# An Antibody Against an Acidic Face of a Histidine Kinase

A negatively charged glutamate sits beside a hydrophobic patch on this helical site of a *Sulfitobacter* histidine kinase. What should an antibody set against it?

Target sequence: MIDWLKINSLRDEIGKDDFPEVVEIFIEEVAEMISGLPPKGSRDTLGADLHALKGSALNLGFADFANLCQIGETRAANGDAAGIELEPILKCYEESKNAFLSGLENGKLT

Starting antibody Fv: VH: QVKLVESGGGVVQPGRSLRLSCEASGFDISFFYIHWVRQAPGKGLEWVAVIDGIMNRKYYADSVKGRFTISRDNSKNTVFMQMDSLRAEDTAVYYCHRKNNTRGSGTSYWGQGTLVTVSS VL: DIQMTQSPSTLSASVGDRVTITCRASQFIDDNLAWYQQKPGKAPKLLIYKASNLQSGVPSRFSGSGSETHFTLTISSLQPDDVATYYCQESGSKSLTFGQGTKVEIK

Here is the predicted structure of the unmutated complex.
């Protein structure tokens, strides 16, 4: 679900004082991208959208969410953007976000 | 310690180009919103452009769209602004500014500014 | 696009006076407003963020209030060190929008 070793490394790179700000930026940017997905957005660009979401997910260690984005990206590359099921992808994001925010509160960072 | 240093200002004729640089130290620019804000002599502050955090998205004021291009090189920890087709009204001190777009931040960092003068 | 309108453009007051500067947004911005102080030849300095939160190191005579579209910066007792130009800034979008500024002078 969440790669906490990746997140600890990222926090050390950014610095403890700045890390909460970076978390807020990440959550806001991902939420904006998600709001632009179908049905509001087009399935014609869905492969590229999932590629960008995958990159963001990998940066913060959302491993399961990144994997589902990759699977969807691969389906789009094979000409099956219409068949991509977004509900499981979005559910995985919400679960990952909640686990991440809960883990920050419960001292998973050291 | 967070530090922003602008460079690349100068005197140019209308229609010419300049490239501004903002070199950052004390933080990694690839995680933050970096803005350009300008101030014409004796005038107020005017937002010009932003390159956003992780997504590398770019937004511009209407007054500069199509003429200015913001970019960054993460390996140099530097943000650039390419200013093409310069006009007299672009004459200003240009500040590099770290301000994230999330609404809870109490941090705001500014460089010293670099002067651009566009005159014949 | 959001427009930020400050008033007055220039304000002259005596040391010890209560000074009020207003800022209006053309659209709902909740409480996503910052106030800056700028002295000649210097970069702006953040005073207030999120409409009413005092930045660390800023004197307690400064305060901010308001929400939605109408905001105020108050200096409860004007001091000589407060001579400056003050800007409001909308801070909840990708862009930043500044008010046109209010120059505060001692009379």
């Amino acid at each position: 679900m969440i790669d906490w070793l990746k997140i600890n490394s990222l926090r050390d790179e950014i610095g403890k004082d700045d890390f909460p700000e970076v978390v807020e930026i990440f959550i806001e940017e991902v939420a904006e991208m998600i709001s632009g997905l179908p049905p509001k957005g087009s399935r014609d660009t869905l492969g590229a959208d999932l590629h960008a979401l995958k990159g963001s997910a990998l940066n913060l260690g959302f491993a399961d969410f990144a994997n589902l984005c990759q699977i969807g990206e691969t389906r789009a590359a094979n000409g099956d953007a219409a068949g991509i099921e977004l509900e499981p992808i979005l559910k995985c994001y919400e679960e990952s976000k909640n686990a991440f925010l809960s883990g920050l509160e419960n001292g998973k960072l050291t | 310690q967070v530090k922003l240093v602008e460079s690349g200002g100068g005197v140019v004729q209308p229609g010419r180009s300049l490239r501004l640089s903002c070199e950052a130290s004390g933080f990694d620019i690839s995680f933050f919103y970096i803005h350009w804000v300008r101030q014409a002599p004796g005038k107020g502050l005017e937002w010009v452009a932003v390159i956003d955090g992780i997504m590398n998205r770019k937004y511009y004021a209407d007054s500069v769209k199509g003429r200015f291009t913001i970019s960054r090189d993460n390996s140099k920890n530097t943000v650039f602004m390419q200013m093409d087709s310069l006009r007299a009204e672009d004459t200003a001190v240009y500040y590099c500014h770290r301000k994230n777009n999330t609404r809870g931040s109490g941090t705001s960092y500014w460089g010293q500014g670099t002067l651009v003068t566009v005159s014949s | 696009d959001i427009q930020m309108t400050q008033s007055p453009s220039t304000l002259s007051a005596s040391v010890g006076d209560r000074v009020t500067i207003t800022c209006r947004a053309s659209q709902f911005i909740d409480d996503n407003l910052a106030w800056y102080q700028q002295k000649p030849g210097k970069a702006p300095k953040l005073l207030i963020y999120k409409a009413s939160n005092l930045q660390s190191g800023v004197p307690s005579r400064f305060s901010g209030s308001g929400s939605e579209t109408h905001f105020t910066l108050t200096i409860s007792s004007l001091q000589p060190d407060d001579v400056a130009t003050y800007y409001c800034q909308e801070s909840g979008s990708k862009s930043l929008t500044f008010g046109q500024g209010t120059k505060v002078e001692i009379k």

All structures and binding effects here come from a prediction model, not a laboratory measurement. Antibody residues are labelled heavy or light and numbered sequentially along each chain.

That glutamate, target Glu29, initially touches heavy Tyr33, Asp52 and Met55. Nearby, heavy Phe31 covers hydrophobic residues and heavy Arg98 pairs with acidic ones. Each candidate is built on the baseline, the best design so far, and compared with it.

## Heavy Phe32 to Asn

Can a small amide replace this ring?

Result: The substitution is predicted to weaken binding. Heavy Phe32 rests against target Asp18, Glu21 and Val22. The candidate cannot be placed reliably, so lost packing is only a plausible cause.

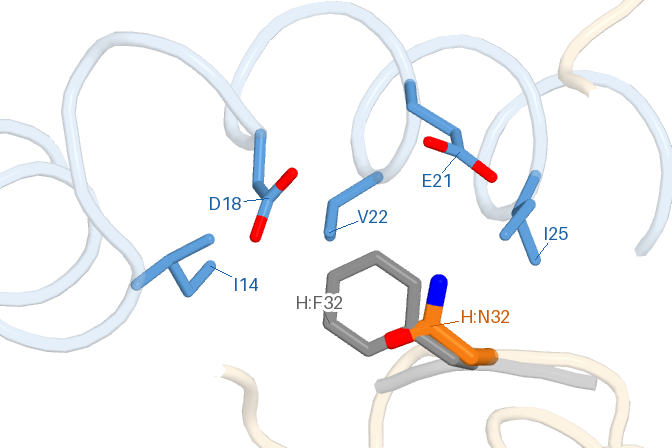
Heavy Phe32 to Asn, overlaid on the earlier pose, with the old side chain gray, the new orange, and target residues including Asp18, Glu21 and Val22 blue. Throughout, dashed lines are the polar contacts of just the one model drawn; only those that persist from model to model count as bonds in the text.

## Heavy Phe31 to Leu and Ser105 to Gln

What follows from exchanging a ring for a branched chain while lengthening a serine?

Result: The candidate underperforms badly in silico. Heavy Phe31 covers target Leu10, Ile14 and Val22, whereas heavy Ser105 has no consistent partner. Suspicion falls on the missing ring, but no dependable pose confirms it.

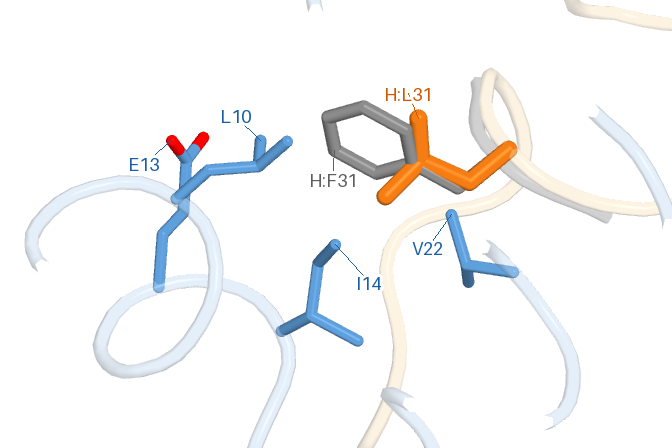
Heavy Phe31 to Leu, overlaid on the earlier pose near target Leu10, Ile14 and Val22.

## Heavy Asn100 to His

How does an imidazole compare with an amide?

Result: Histidine is predicted to strengthen binding and enters the baseline. Asparagine touches only target Glu21; histidine also reaches Glu24 and Ile25 and hydrogen-bonds to Glu28. A polar ring seems suited to this mixed acidic and hydrophobic surface.

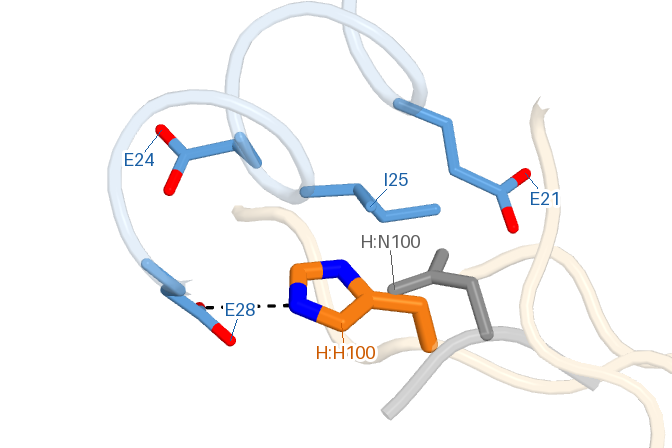
Heavy Asn100 to His beside target Glu21, Glu24, Ile25 and Glu28.

## Heavy Tyr33 to Phe

Does one hydroxyl matter?

Result: Removing it is predicted to be harmful. The ring keeps target Ile25 but loses Glu29. The hydroxyl probably suits that carboxylate, to which the tyrosine hydrogen-bonds in the starting design.

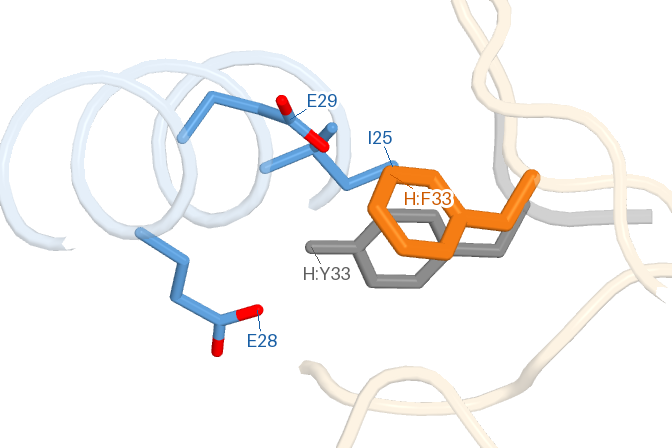
Heavy Tyr33 to Phe near target Ile25, Glu28 and Glu29.

## Heavy Asp52 to Leu and His100 to Tyr

Suppose an acid turns hydrophobic and a ring grows?

Result: The pair is predicted to be harmless but no better, so the baseline stays. Heavy Leu52 removes a negative charge beside target Glu29 and touches both it and Ile25. Heavy Tyr100 loses histidine's contacts, while heavy Arg103 gains a salt bridge to target Glu24. Gains and losses may cancel.

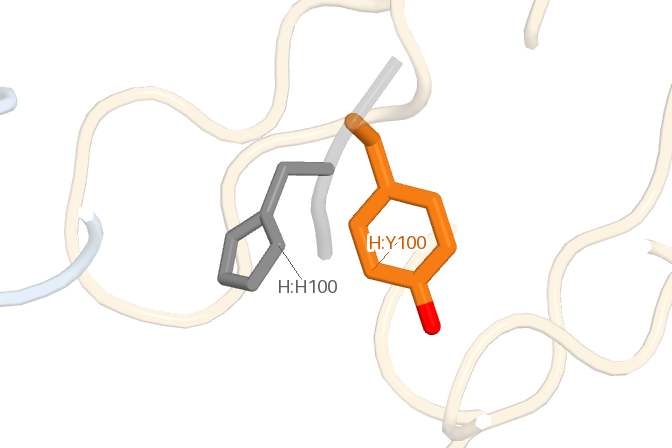
Heavy His100 to Tyr, with the old binder overlaid on the new pose and no target residue near enough to draw.

## Heavy Asp28 to Ser and Tyr33 to Phe

What if a negative charge leaves along with tyrosine's hydroxyl?

Result: The calculation disfavors this candidate. Heavy Ser28 removes a like charge near target Glu13, but heavy Phe33 loses target Ile25, and heavy His100 its hydrogen bond to target Glu28. The outcome matches that of the tyrosine substitution alone.

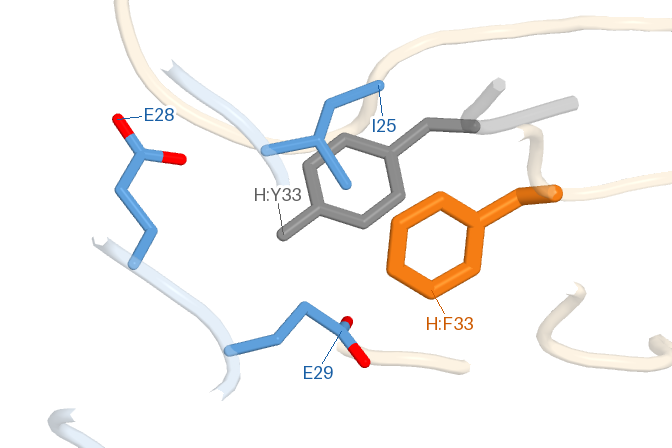
Heavy Tyr33 to Phe with target Ile25, Glu28 and Glu29.

## Heavy Phe31 to Leu and Ile54 to Val

Can two hydrophobic side chains shrink together?

Result: The candidate is far inferior by the score. In the baseline, heavy Phe31 covers its hydrophobic patch and heavy Ile54 meets target Phe26 and Ser56; their replacements have no trustworthy placement. Both candidates with heavy Leu31 fare very poorly, though neither isolates it.

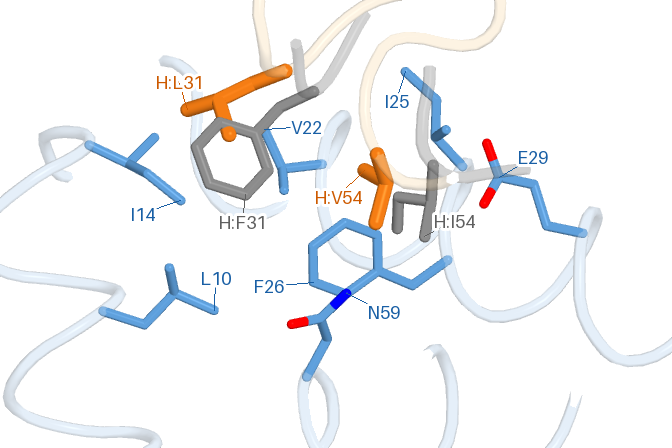
Heavy Phe31 to Leu and Ile54 to Val near target Leu10, Ile14, Val22 and Phe26.

## Heavy Tyr33 to Trp and Arg98 to Gln

How does a larger ring combine with one less positive charge?

Result: Predicted binding weakens sharply. Heavy Tyr33 lies against target Ile25 and Glu29, and heavy Arg98 forms salt bridges with target Asp18 and Glu21. The new pose is uncertain; crowding, lost charge pairing or both could be responsible.

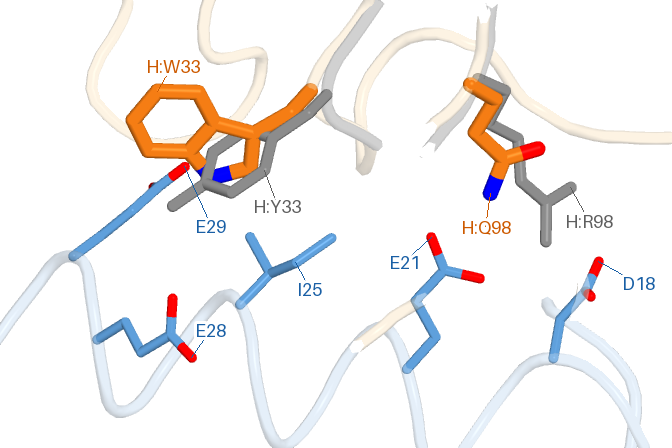
Heavy Tyr33 to Trp and Arg98 to Gln, overlaid on the earlier pose near target Asp18, Glu21, Ile25 and Glu29.

## Heavy Phe27 to Ala and light Lys94 to Arg

What about trimming a peripheral ring and exchanging basic residues?

Result: This pair underperforms in silico. Light Arg94 preserves the salt bridge to target Glu32, and heavy Ala27 gives up only a glancing contact with target Asp18. However, heavy His100 loses target Glu21, Ile25 and Glu28, suggesting an indirect loop shift.

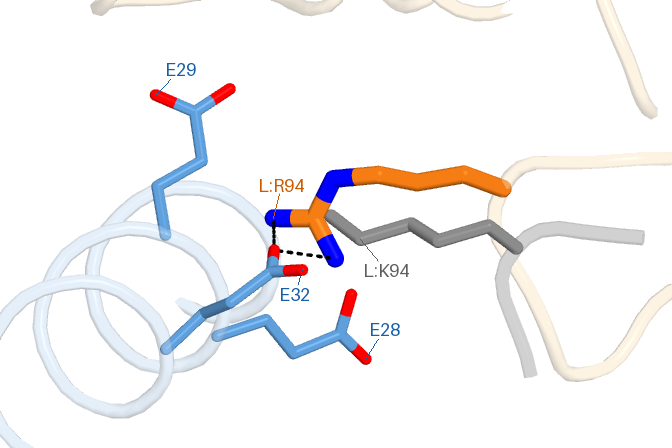
Light Lys94 to Arg near target Glu28, Glu29 and Glu32.

## Heavy Thr102 to Ser and Thr107 to Val

Can one threonine spare its methyl and another its hydroxyl?

Result: Together, the substitutions are predicted to be harmful. Heavy position 102 grazes target Glu24 either way. Heavy Val107 cannot make threonine's hydrogen bond to target Glu21, which is the likelier cost.

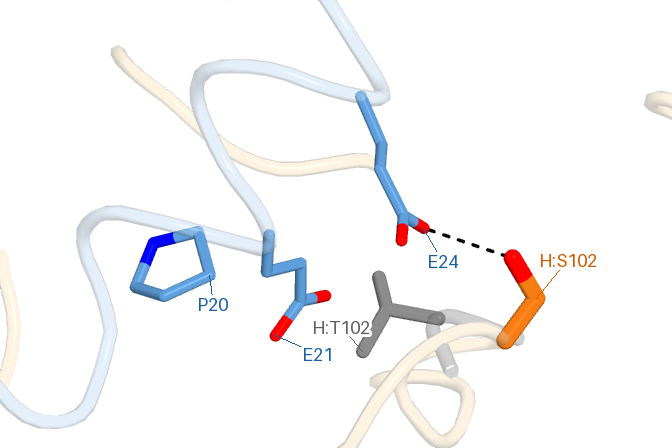
Heavy Thr102 to Ser near target Pro20, Glu21 and Glu24.

## Heavy Gly53 to Ala and Met55 to Phe

What does extra bulk do in this loop?

Result: The calculation favors the pair, and both join the baseline. Heavy Phe55 keeps methionine's contacts with target Glu29, Val30 and Met33 and adds Ala52, Leu53 and Ser56. Both new residues make backbone hydrogen bonds to target Glu29, although heavy His100 loses contacts. The ring may fill the patch better while alanine steadies the loop; their contributions are not separated.

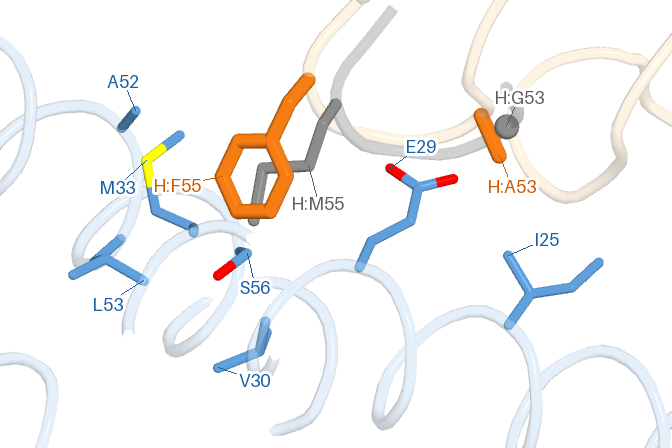
Heavy Gly53 to Ala and Met55 to Phe with target Glu29, Val30, Met33, Ala52, Leu53 and Ser56.

## Heavy Arg98 to Gln and Arg103 to His

Can polar, largely neutral residues stand in for two arginines?

Result: The calculation strongly disfavors the exchange. Heavy Gln98 loses the salt bridges to target Asp18 and Glu21. Heavy His103 touches target Pro20 and trades a salt bridge with Glu24 for a hydrogen bond. This acidic stretch appears to prefer positive charge.

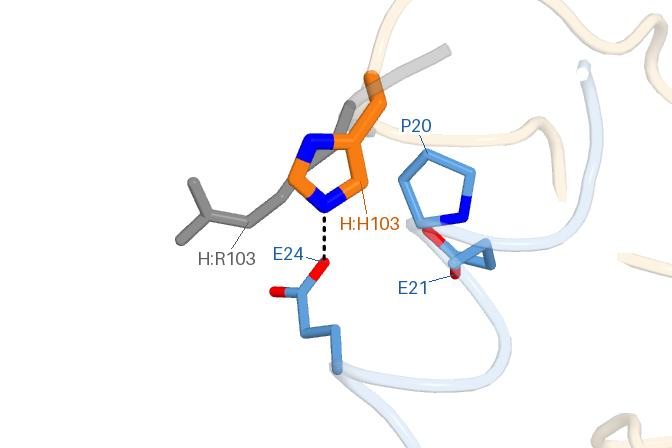
Heavy Arg103 to His beside target Pro20, Glu21 and Glu24.

## Heavy Ile54 to Leu

Does the position of a branch matter?

Result: Moving it is predicted to be harmless, without gain, so isoleucine stays. Both isomers touch target Phe26 and Glu29 and hydrogen-bond to Glu29 through the backbone. Heavy Phe55 loses its own such bond at no evident cost.

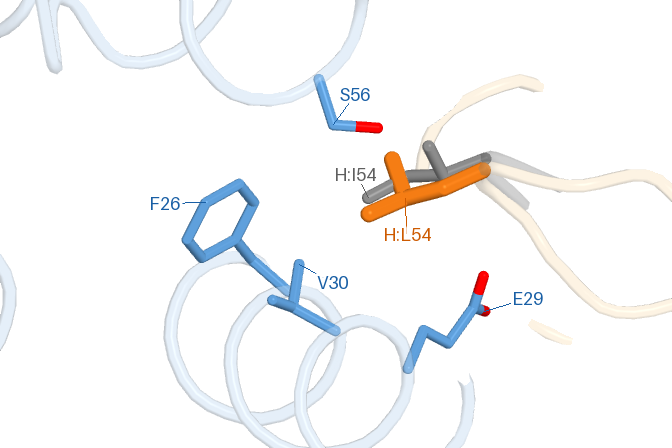
Heavy Ile54 to Leu near target Phe26 and Glu29.

## Heavy Asp28 to Asn

What happens when this acid becomes an amide?

Result: Predicted binding is essentially unchanged, and the baseline stands. Asparagine removes the like charge near target Glu13 but only brushes that residue, so any repulsion there seems minor.

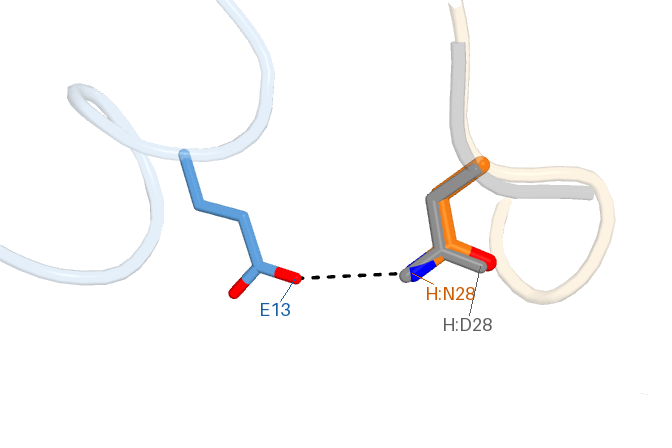
Heavy Asp28 to Asn beside target Glu13.

## Heavy Phe31 to Tyr and Asp52 to Thr

How do two new hydroxyls fare, one replacing an acid?

Result: The candidate is superior by the score and becomes the baseline. Heavy Tyr31 retains target Leu10, Ile14 and Val22. Heavy Thr52 only skims target Glu29 but removes a negative charge near it and Glu32. Reduced repulsion may outweigh contacts lost elsewhere, including heavy Tyr33's hydrogen bond to target Glu28, though neither substitution is tested alone.

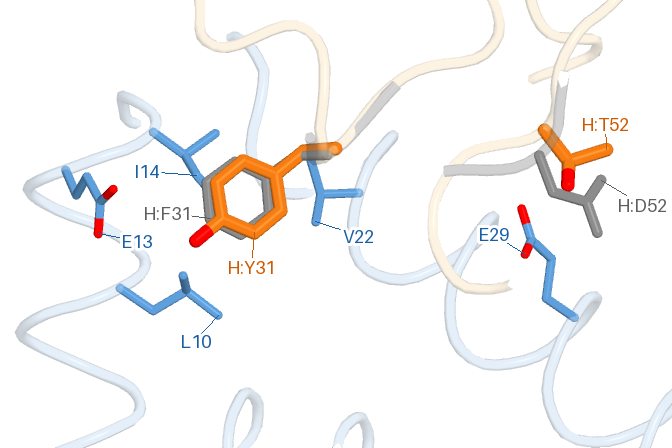
Heavy Phe31 to Tyr and Asp52 to Thr with target Leu10, Ile14, Val22 and Glu29.

## The substitutions carried forward

The best design, far superior to the start by the score, combines heavy Phe31 to Tyr, Asp52 to Thr, Gly53 to Ala, Met55 to Phe and Asn100 to His. Its interface is confidently predicted, with heavy His100 again meeting target Glu21, Ile25 and Glu28.

Final sequence: VH: QVKLVESGGGVVQPGRSLRLSCEASGFDISYFYIHWVRQAPGKGLEWVAVITAIFNRKYYADSVKGRFTISRDNSKNTVFMQMDSLRAEDTAVYYCHRKHNTRGSGTSYWGQGTLVTVSS VL: DIQMTQSPSTLSASVGDRVTITCRASQFIDDNLAWYQQKPGKAPKLLIYKASNLQSGVPSRFSGSGSETHFTLTISSLQPDDVATYYCQESGSKSLTFGQGTKVEIK

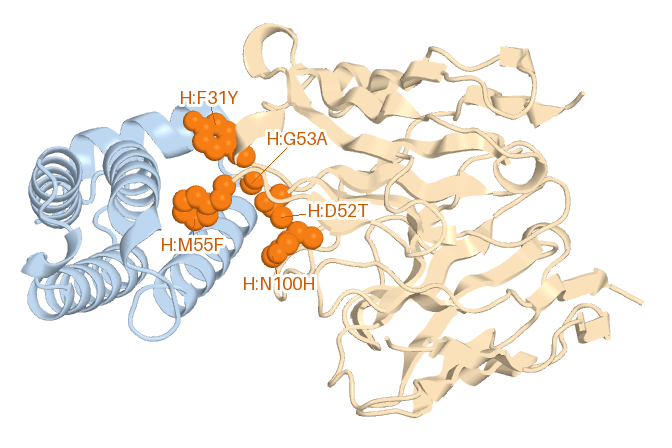
The final complex, with the target pale blue, the binder pale orange and substituted side chains as orange spheres.

## What does this target want?

The predictions favor aromatic rings on both hydrophobic patches: heavy position 31 over target Leu10, Ile14 and Val22, and heavy 55 over target Val30, Met33 and Ala52. Around target Glu29, they favor heavy Tyr33, backbone hydrogen bonds from heavy 53 to 55, isoleucine or leucine at heavy 54, and possibly threonine at heavy 52.

The other acids are best met by positive charge, from heavy Arg98, heavy Arg103 and light Lys94, and by hydrogen bonds from heavy His100 and Thr107.

The calculations argue against replacing heavy Phe32 with a small amide or removing heavy Tyr33's hydroxyl. Paired substitutions also caution against leucine at heavy 31, alanine at heavy 27, valine at heavy 107 and neutralizing heavy Arg98.